# Mutating a minibinder against a Hymenobacter DUF4304 protein

The starting design was a helical minibinder of 65 residues, set against a DUF4304 domain-containing protein from Hymenobacter. All structures and outcomes here were computed, and none was tested experimentally.

Target sequence: MRQQPLRMTTDLTATFNELVKDILWPAFKRLGYKKSGNNFRYYDAAGWGKIVQFQKASYNSAAELSFTINIGLYLLDYDYYLCGETSGQTFREPACVVRKRIGKLIGSKQDEWFELTELSNKELLFKQLDGYFTQHIHPYLATVQGKEAIYAILLAGHCADFPSVQIHMLFRAGYQEAALQMLRSEFAQSKSNKYYRATLRNLATELGLPAALWATEES

Starting binder: MTLLEFLKELIELAAKIKDEELKSALKDIVFEYYYYNIEIYRELRKEAEEDEEFYDVFAEVMSRR

Predicted complex (target, then binder):
Amino acid sequence: MRQQPLRMTTDLTATFNELVKDILWPAFKRLGYKKSGNNFRYYDAAGWGKIVQFQKASYNSAAELSFTINIGLYLLDYDYYLCGETSGQTFREPACVVRKRIGKLIGSKQDEWFELTELSNKELLFKQLDGYFTQHIHPYLATVQGKEAIYAILLAGHCADFPSVQIHMLFRAGYQEAALQMLRSEFAQSKSNKYYRATLRNLATELGLPAALWATEES
Amino acid sequence: MTLLEFLKELIELAAKIKDEELKSALKDIVFEYYYYNIEIYRELRKEAEEDEEFYDVFAEVMSRR
């Protein structure tokens, strides 16, 4: 005869959903965000947005739920050059031109993951995460009040996941010298990657940029 | 198996790996496909937008943060 468990089974998914919906979401709702599953999204009709995405680990089980937090800043124009069409107000974090995980925002040297097990102290975790949001995530997101703030991050040296797309967007947005400088840097760094060099060369041709302006180390 | 189906399975496998060195190597392989063909990225993103569970693993593997 099988024995029943000696202690109550913790519903880790329900605990995670409580954290997201009941603990963290209310402050974002007051700020005009929309909630879609594990995403808090703010979109402005001028073509920019910001997102907080709770990412669960794929190796989770009934006994362990690990998750992290991703922050994204969205530009409609980046998405357009990346995909040829745009998600707009339904954008998700991978489409963002600026993507940061919580570990980077709090100054951790390691990737920050949070873990729920049946032994976890729920109240301590909730308080820890509420603290991280109050001290780091909310202040960071507050610095972004328009697409100009996002462009400023890019012009200060941030490199998106698809640098060729960022170069394209910057050029068409009127930041042509910044786009050219980035093209030069990407080409110089691409030494042995002939496919990436071909991508950069094709982009330069599309933008009307002669090789002399950007490929001084080509040969 | 189509290239899209193969890449979806590779993405799902990479997301399940706890060994950081191995996970990073699989992510690098997936990322090289994106660098050579943005159309493959667009197809995978469309799949992820229609499947919330796949979206989470797609986002994890696409992370360079």

On binder helix 2, Y34, Y35 and Y36 lay against the target's F162, P163, Y195 and Y196. Helix 3 covered target L82 and C83 with I38, Y41 and R42, while its R45 formed a salt bridge with target D79. Helix 4 ran across target P94 and paired its E52 with target R92. Elsewhere, binder K18 rested on target Y59, and the terminal R65 sat near the like charges of target R99 and R101.

Each step made one mutation in the baseline, meaning the best design up to that point.

## Step 1: I38L

With I38L, predicted binding came out stronger than for the starting design. On binder helix 3, isoleucine had touched target L82, whereas leucine reached target F162 and V165. Leucine is just as large but branches farther from the backbone, which probably suited this hydrophobic patch better. The mutation was carried forward.

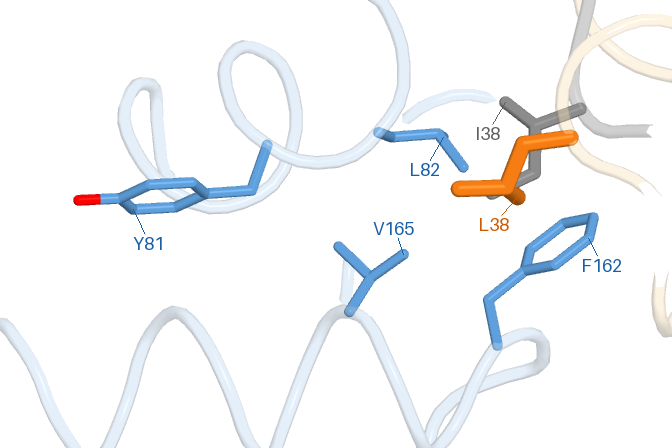
I38L with target Y81, L82, F162 and V165; close-ups show the old side chain in gray, the new one in orange and target residues in blue. Dashes in these pictures mark polar contacts in a single prediction; only those that persist from model to model count as bonds in the text.

## Step 2: A59Y

Following A59Y, the target was predicted to be bound less well than by the baseline. The alanine, on helix 4, had touched target P94 and made a backbone hydrogen bond to R99. Tyrosine gave up that bond but spread over target Q53, Q55, N70, E93 and P94, hydrogen bonding to N70 and E93.

Binder A15 gained a backbone hydrogen bond to target S58, but binder K18, F58 and E60 lost their respective contacts with target E64, P94 and Q55. The ring may have made room for itself at its neighbors' expense. Alanine stayed.

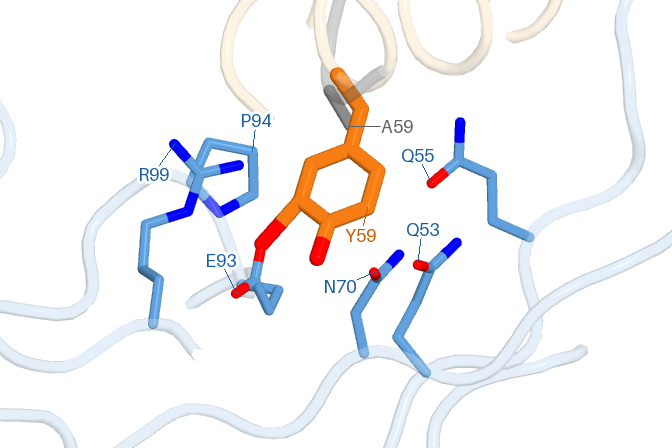
A59Y with target Q53, Q55, N70, E93, P94 and R99.

## Step 3: R45H

R45H weakened predicted binding. From helix 3, arginine had formed a salt bridge with target D79, a hydrogen bond with S87 and a contact with C83. Histidine kept only the C83 contact. Being shorter and mostly uncharged, it presumably could not replace those polar interactions, and arginine was retained.

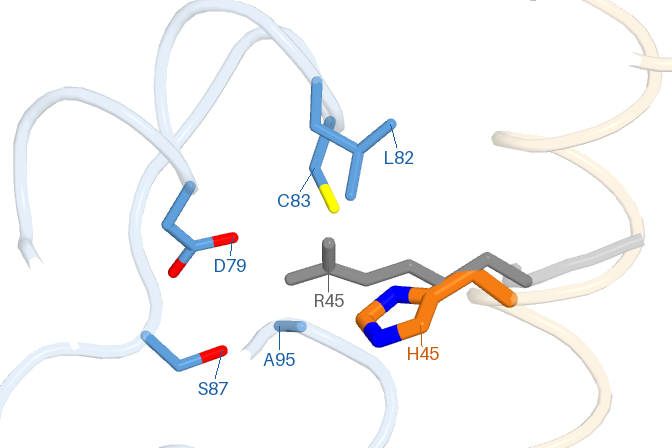
R45H with target D79, L82, C83, S87 and A95.

## Step 4: Y35R

On binder helix 2, Y35R greatly strengthened predicted binding. Tyrosine had lain against target D161, P163 and Y196, while arginine hydrogen bonded to the backbone of D161. A long, flexible hydrogen bond donor may suit this target loop better than a rigid ring.

The wider interface shifted too, so that bond may not explain the whole gain. Binder A15 gained a backbone hydrogen bond to target S58, M62 met target P94, and E20 no longer sat near the like charge of target D111. The binder's K18 salt bridge and E60 contact disappeared. The baseline became I38L+Y35R.

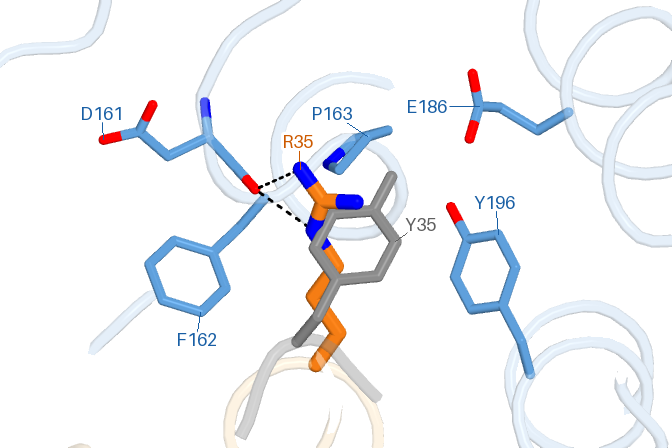
Y35R with target D161, F162, P163, E186 and Y196.

## Step 5: A59V

As for A59V, the binder ended up with weaker predicted binding. Alanine had only grazed target P94, and valine sat against both P94 and Q55. Binder Y41 and R45 gained contacts at target P94 and A95, but Y41 left target C83 and binder M62 left P94. As with tyrosine, added bulk seemed to disturb the surrounding fit, and the mutation was dropped.

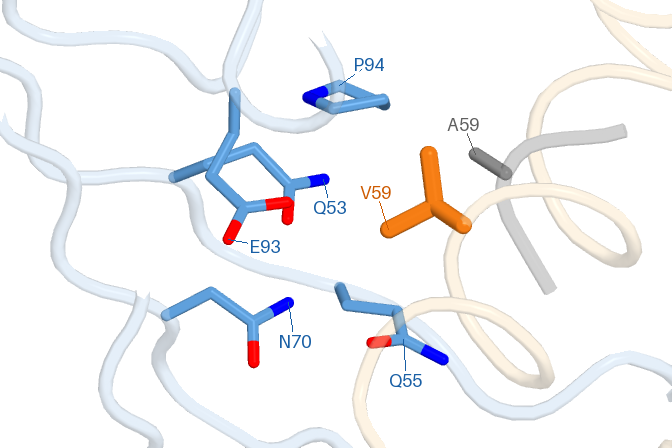
A59V with target Q53, Q55, N70, E93 and P94.

## Step 6: I17K

When I17K was assessed, the binder fell far below the baseline in predicted binding. Neither side chain at this loop position made lasting contact with the target. On either side of it, however, binder A15 lost its hydrogen bond to target S58 and K18 came off target Y59. Isoleucine may have anchored the loop within the binder in a way a charged residue could not. It stayed.

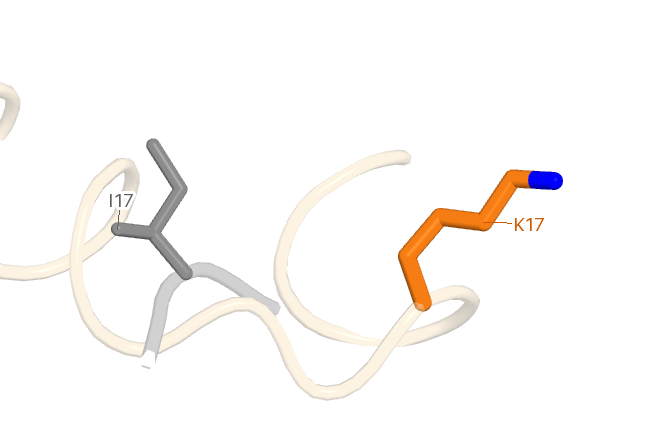
I17K, with the old binder laid onto the new pose and no target residue near enough to draw.

## Step 7: K16I

With K16I, predicted binding came out much weaker than for the baseline. This position at the end of helix 1 had no persistent target contact before or after. The bond from binder A15 to target S58 was again lost, and binder M62 moved from target P94 to F162. Isoleucine branches close to the backbone and may have distorted the helix end, though the contacts do not establish that. Lysine was kept.

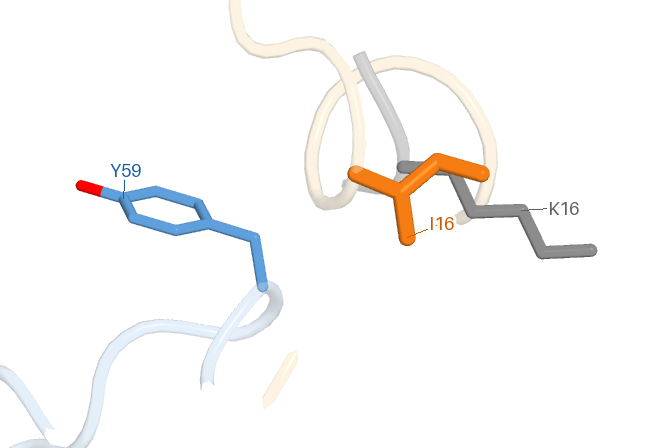
K16I with target Y59.

## Step 8: L38F

Following L38F, the target was expected to be bound far less well. In this baseline leucine touched target F162, and phenylalanine touched both F162 and V165. Binder E60 regained target Q55, but Y36 lost target Y195 and M62 lost P94. Together with step 1, this suggested a site sensitive to shape, where an aromatic ring was too bulky. Leucine remained.

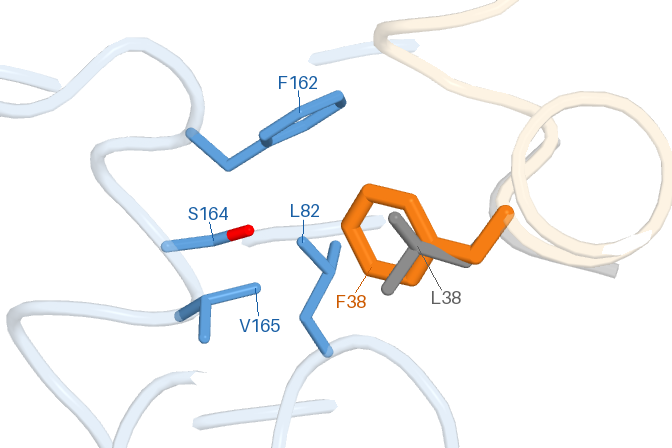
L38F with target L82, F162, S164 and V165.

## Step 9: Y41V

Y41V sharply weakened predicted binding. The tyrosine on helix 3 had spanned target L82, C83 and F162, linking two hydrophobic parts of the site. With valine, the complex could not be modelled reliably, so no new contacts could be read. Valine was probably too short to bridge those surfaces, and tyrosine was retained.

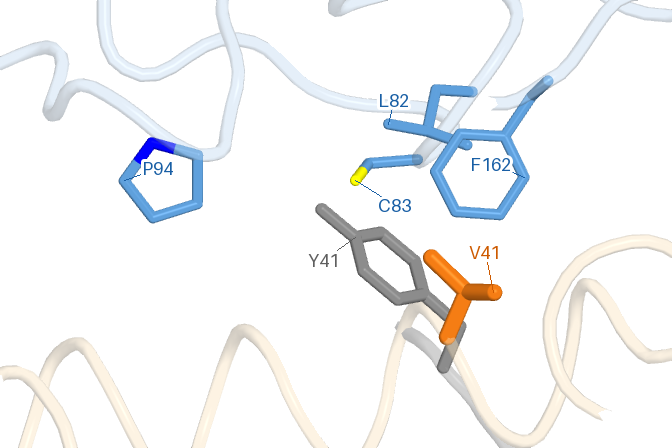
Y41V with target L82, C83, P94 and F162.

## Step 10: K27M

On binder helix 2, K27M reduced predicted binding. Neither lysine nor methionine consistently touched the target. Binder Y41 lost target C83, and binder R64 came near the like charge of target R101, but how the mutation caused either shift was unclear. The baseline was unchanged.

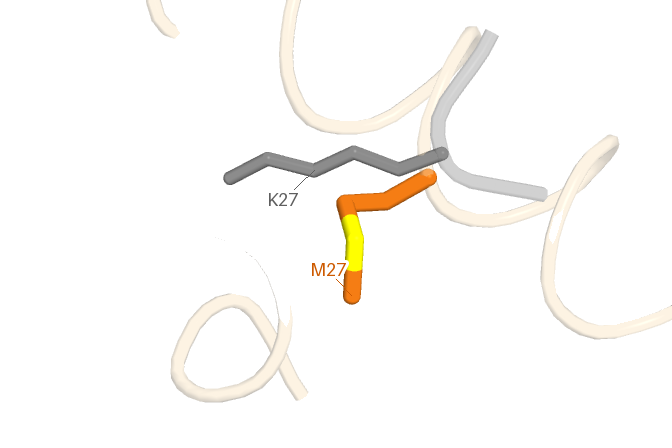
K27M, with no target residue near enough to draw.

## Step 11: Y36A

As for Y36A, the binder ended up with stronger predicted binding. The tyrosine on helix 2 had hydrogen bonded to target N193 and lain against N193, Y195 and Y196. Alanine still touched both target tyrosines and added a backbone hydrogen bond to T199. Removing the ring probably let the binder helix settle closer, outweighing the loss of N193 and of binder Y55's contact with target P94. The baseline became I38L+Y35R+Y36A.

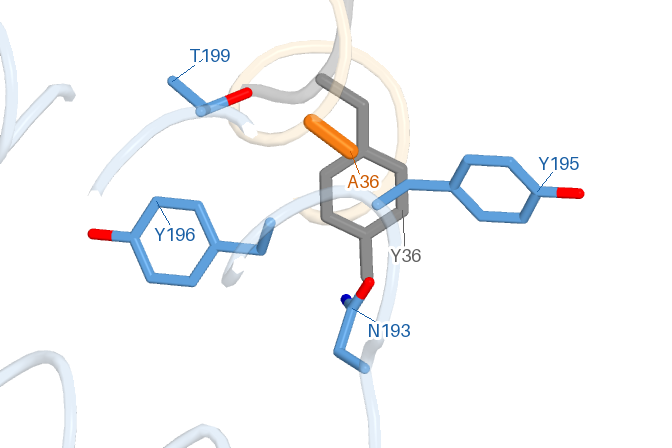
Y36A with target N193, Y195, Y196 and T199.

## Step 12: M62Q

Once assessed, M62Q underperformed the baseline in predicted binding. Methionine, on helix 4, had rested on target P94 with its backbone bonded to R99. Glutamine kept both interactions and added hydrogen bonds to target D161 and the P94 backbone.

Binder Y55 regained target P94, but Y41 lost C83 and E20 again approached target D111. An amide must shed water to enter an interface, and the new bonds may not have repaid that cost. Methionine stayed.

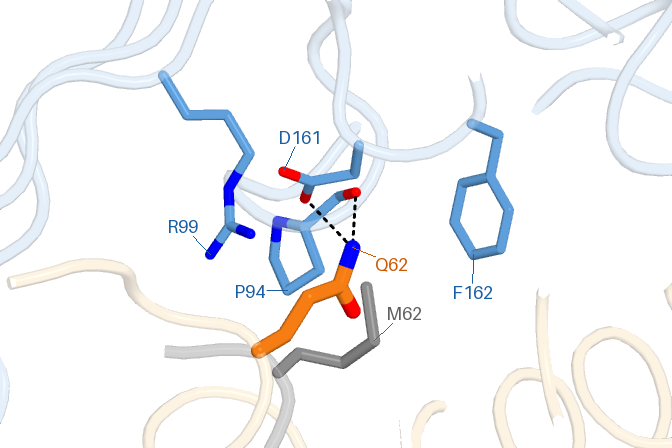
M62Q with target P94, R99, D161 and F162.

## Step 13: A59V

With A59V, now in the baseline containing Y36A, predicted binding again came out weaker. Valine turned alanine's glancing touch on target P94 into a fuller contact, with no other changes noted. The contacts did not explain the loss, but it agreed with both earlier enlargements at this position. Alanine was kept.

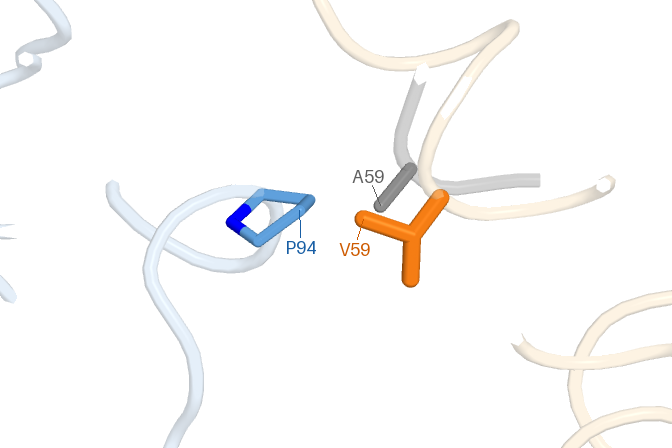
A59V with target P94.

## Step 14: K16Y

Following K16Y, the target was predicted to be bound about as well as before. Lysine had stayed clear of the target, tyrosine just brushed target Y59, and binder Y41 lost target C83. Since tyrosine was tolerated, the result with isoleucine probably reflected its shape more than the loss of lysine's charge. The mutation was not carried forward.

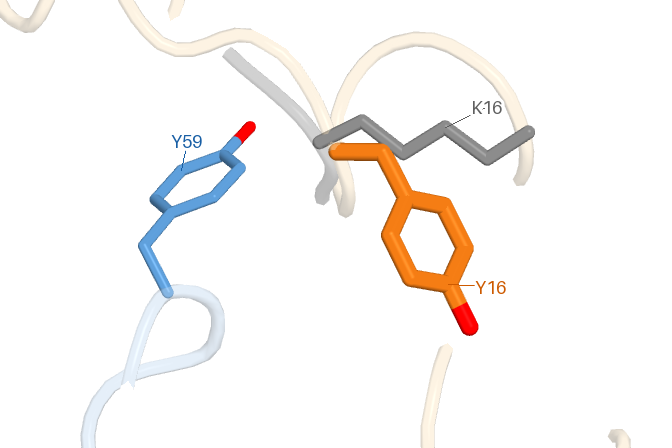
K16Y with target Y59.

## Step 15: K23R

K23R weakened predicted binding despite preserving the charge. From helix 2, lysine had hydrogen bonded to target S58, while arginine only skimmed target W113. Binder A36 lost its bond to target T199, Y41 lost C83, and E20 moved near target D111. Lysine's compact tip apparently fitted better than arginine's broad one, and it was retained.

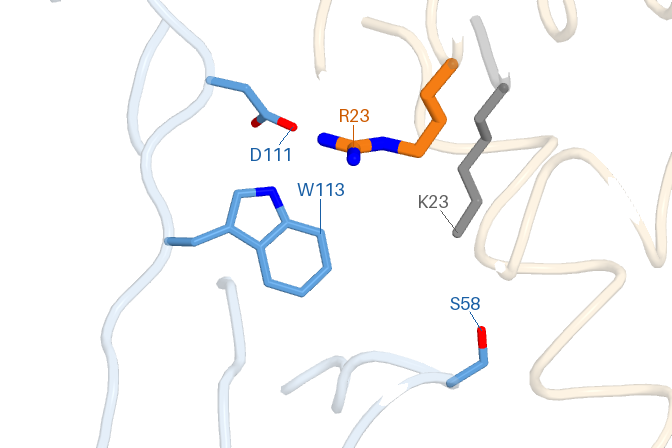
K23R with target S58, D111 and W113.

## Step 16: F31L

On binder helix 2, F31L strengthened predicted binding. Phenylalanine had lain against the acidic target D161, whereas leucine met F162, a more natural partner for a hydrophobic side chain. Binder R35 also gained contact with F162, and a backbone hydrogen bond from binder R64 to target R101 replaced a bond from S63. Closer enclosure of F162 plausibly explained the gain, and the mutation was kept.

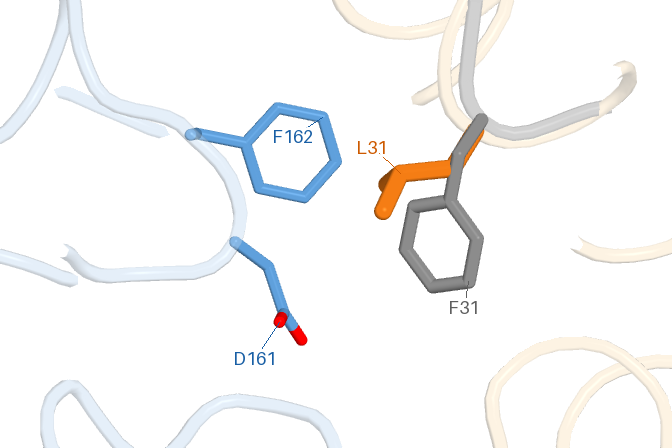
F31L with target D161 and F162.

## The final design

The best design was F31L+Y35R+Y36A+I38L. Its predicted binding was far better than the starting design's, and its interface was modelled with confidence.

Final binder: MTLLEFLKELIELAAKIKDEELKSALKDIVLEYYRANLEIYRELRKEAEEDEEFYDVFAEVMSRR

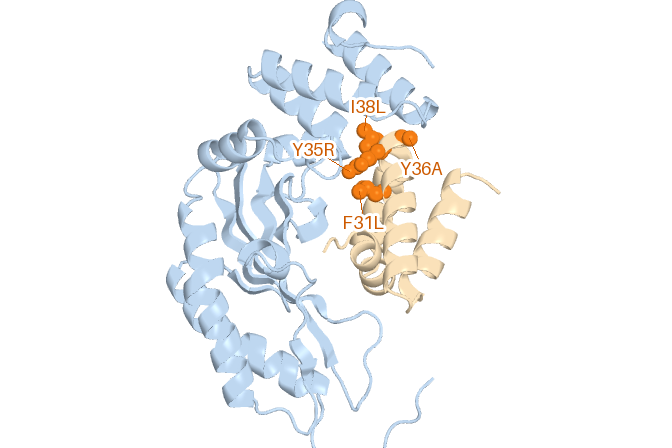
The final complex, with the target in pale blue, the binder in pale orange and the side chains that differ from the start as orange spheres.

## What this target wants from a binder

The predictions favored a close fit around target F162, which binder L31, Y34, R35, L38 and Y41 surrounded. Leucine beat phenylalanine at binder positions 31 and 38, while position 41 appeared to need tyrosine's reach to cover target L82 and C83 as well. Alanine was preferred at binder position 36, facing target Y195 and Y196, and at 59, near target P94. Methionine suited binder position 62 better than glutamine.

The favored polar residues were binder R35 for the target's D161 backbone, R45 for D79 and S87, and K23 for S58. Binder Y34, R42 and E52 also held their places at the interface, but their importance was untested.

The predictions argued against enlarging binder positions 38 and 59, shortening 41 and 45, or making K16I, I17K or K27M, even though those residues lay off the interface. Extra contacts alone were a poor guide, since several mutations added them and still lowered predicted binding.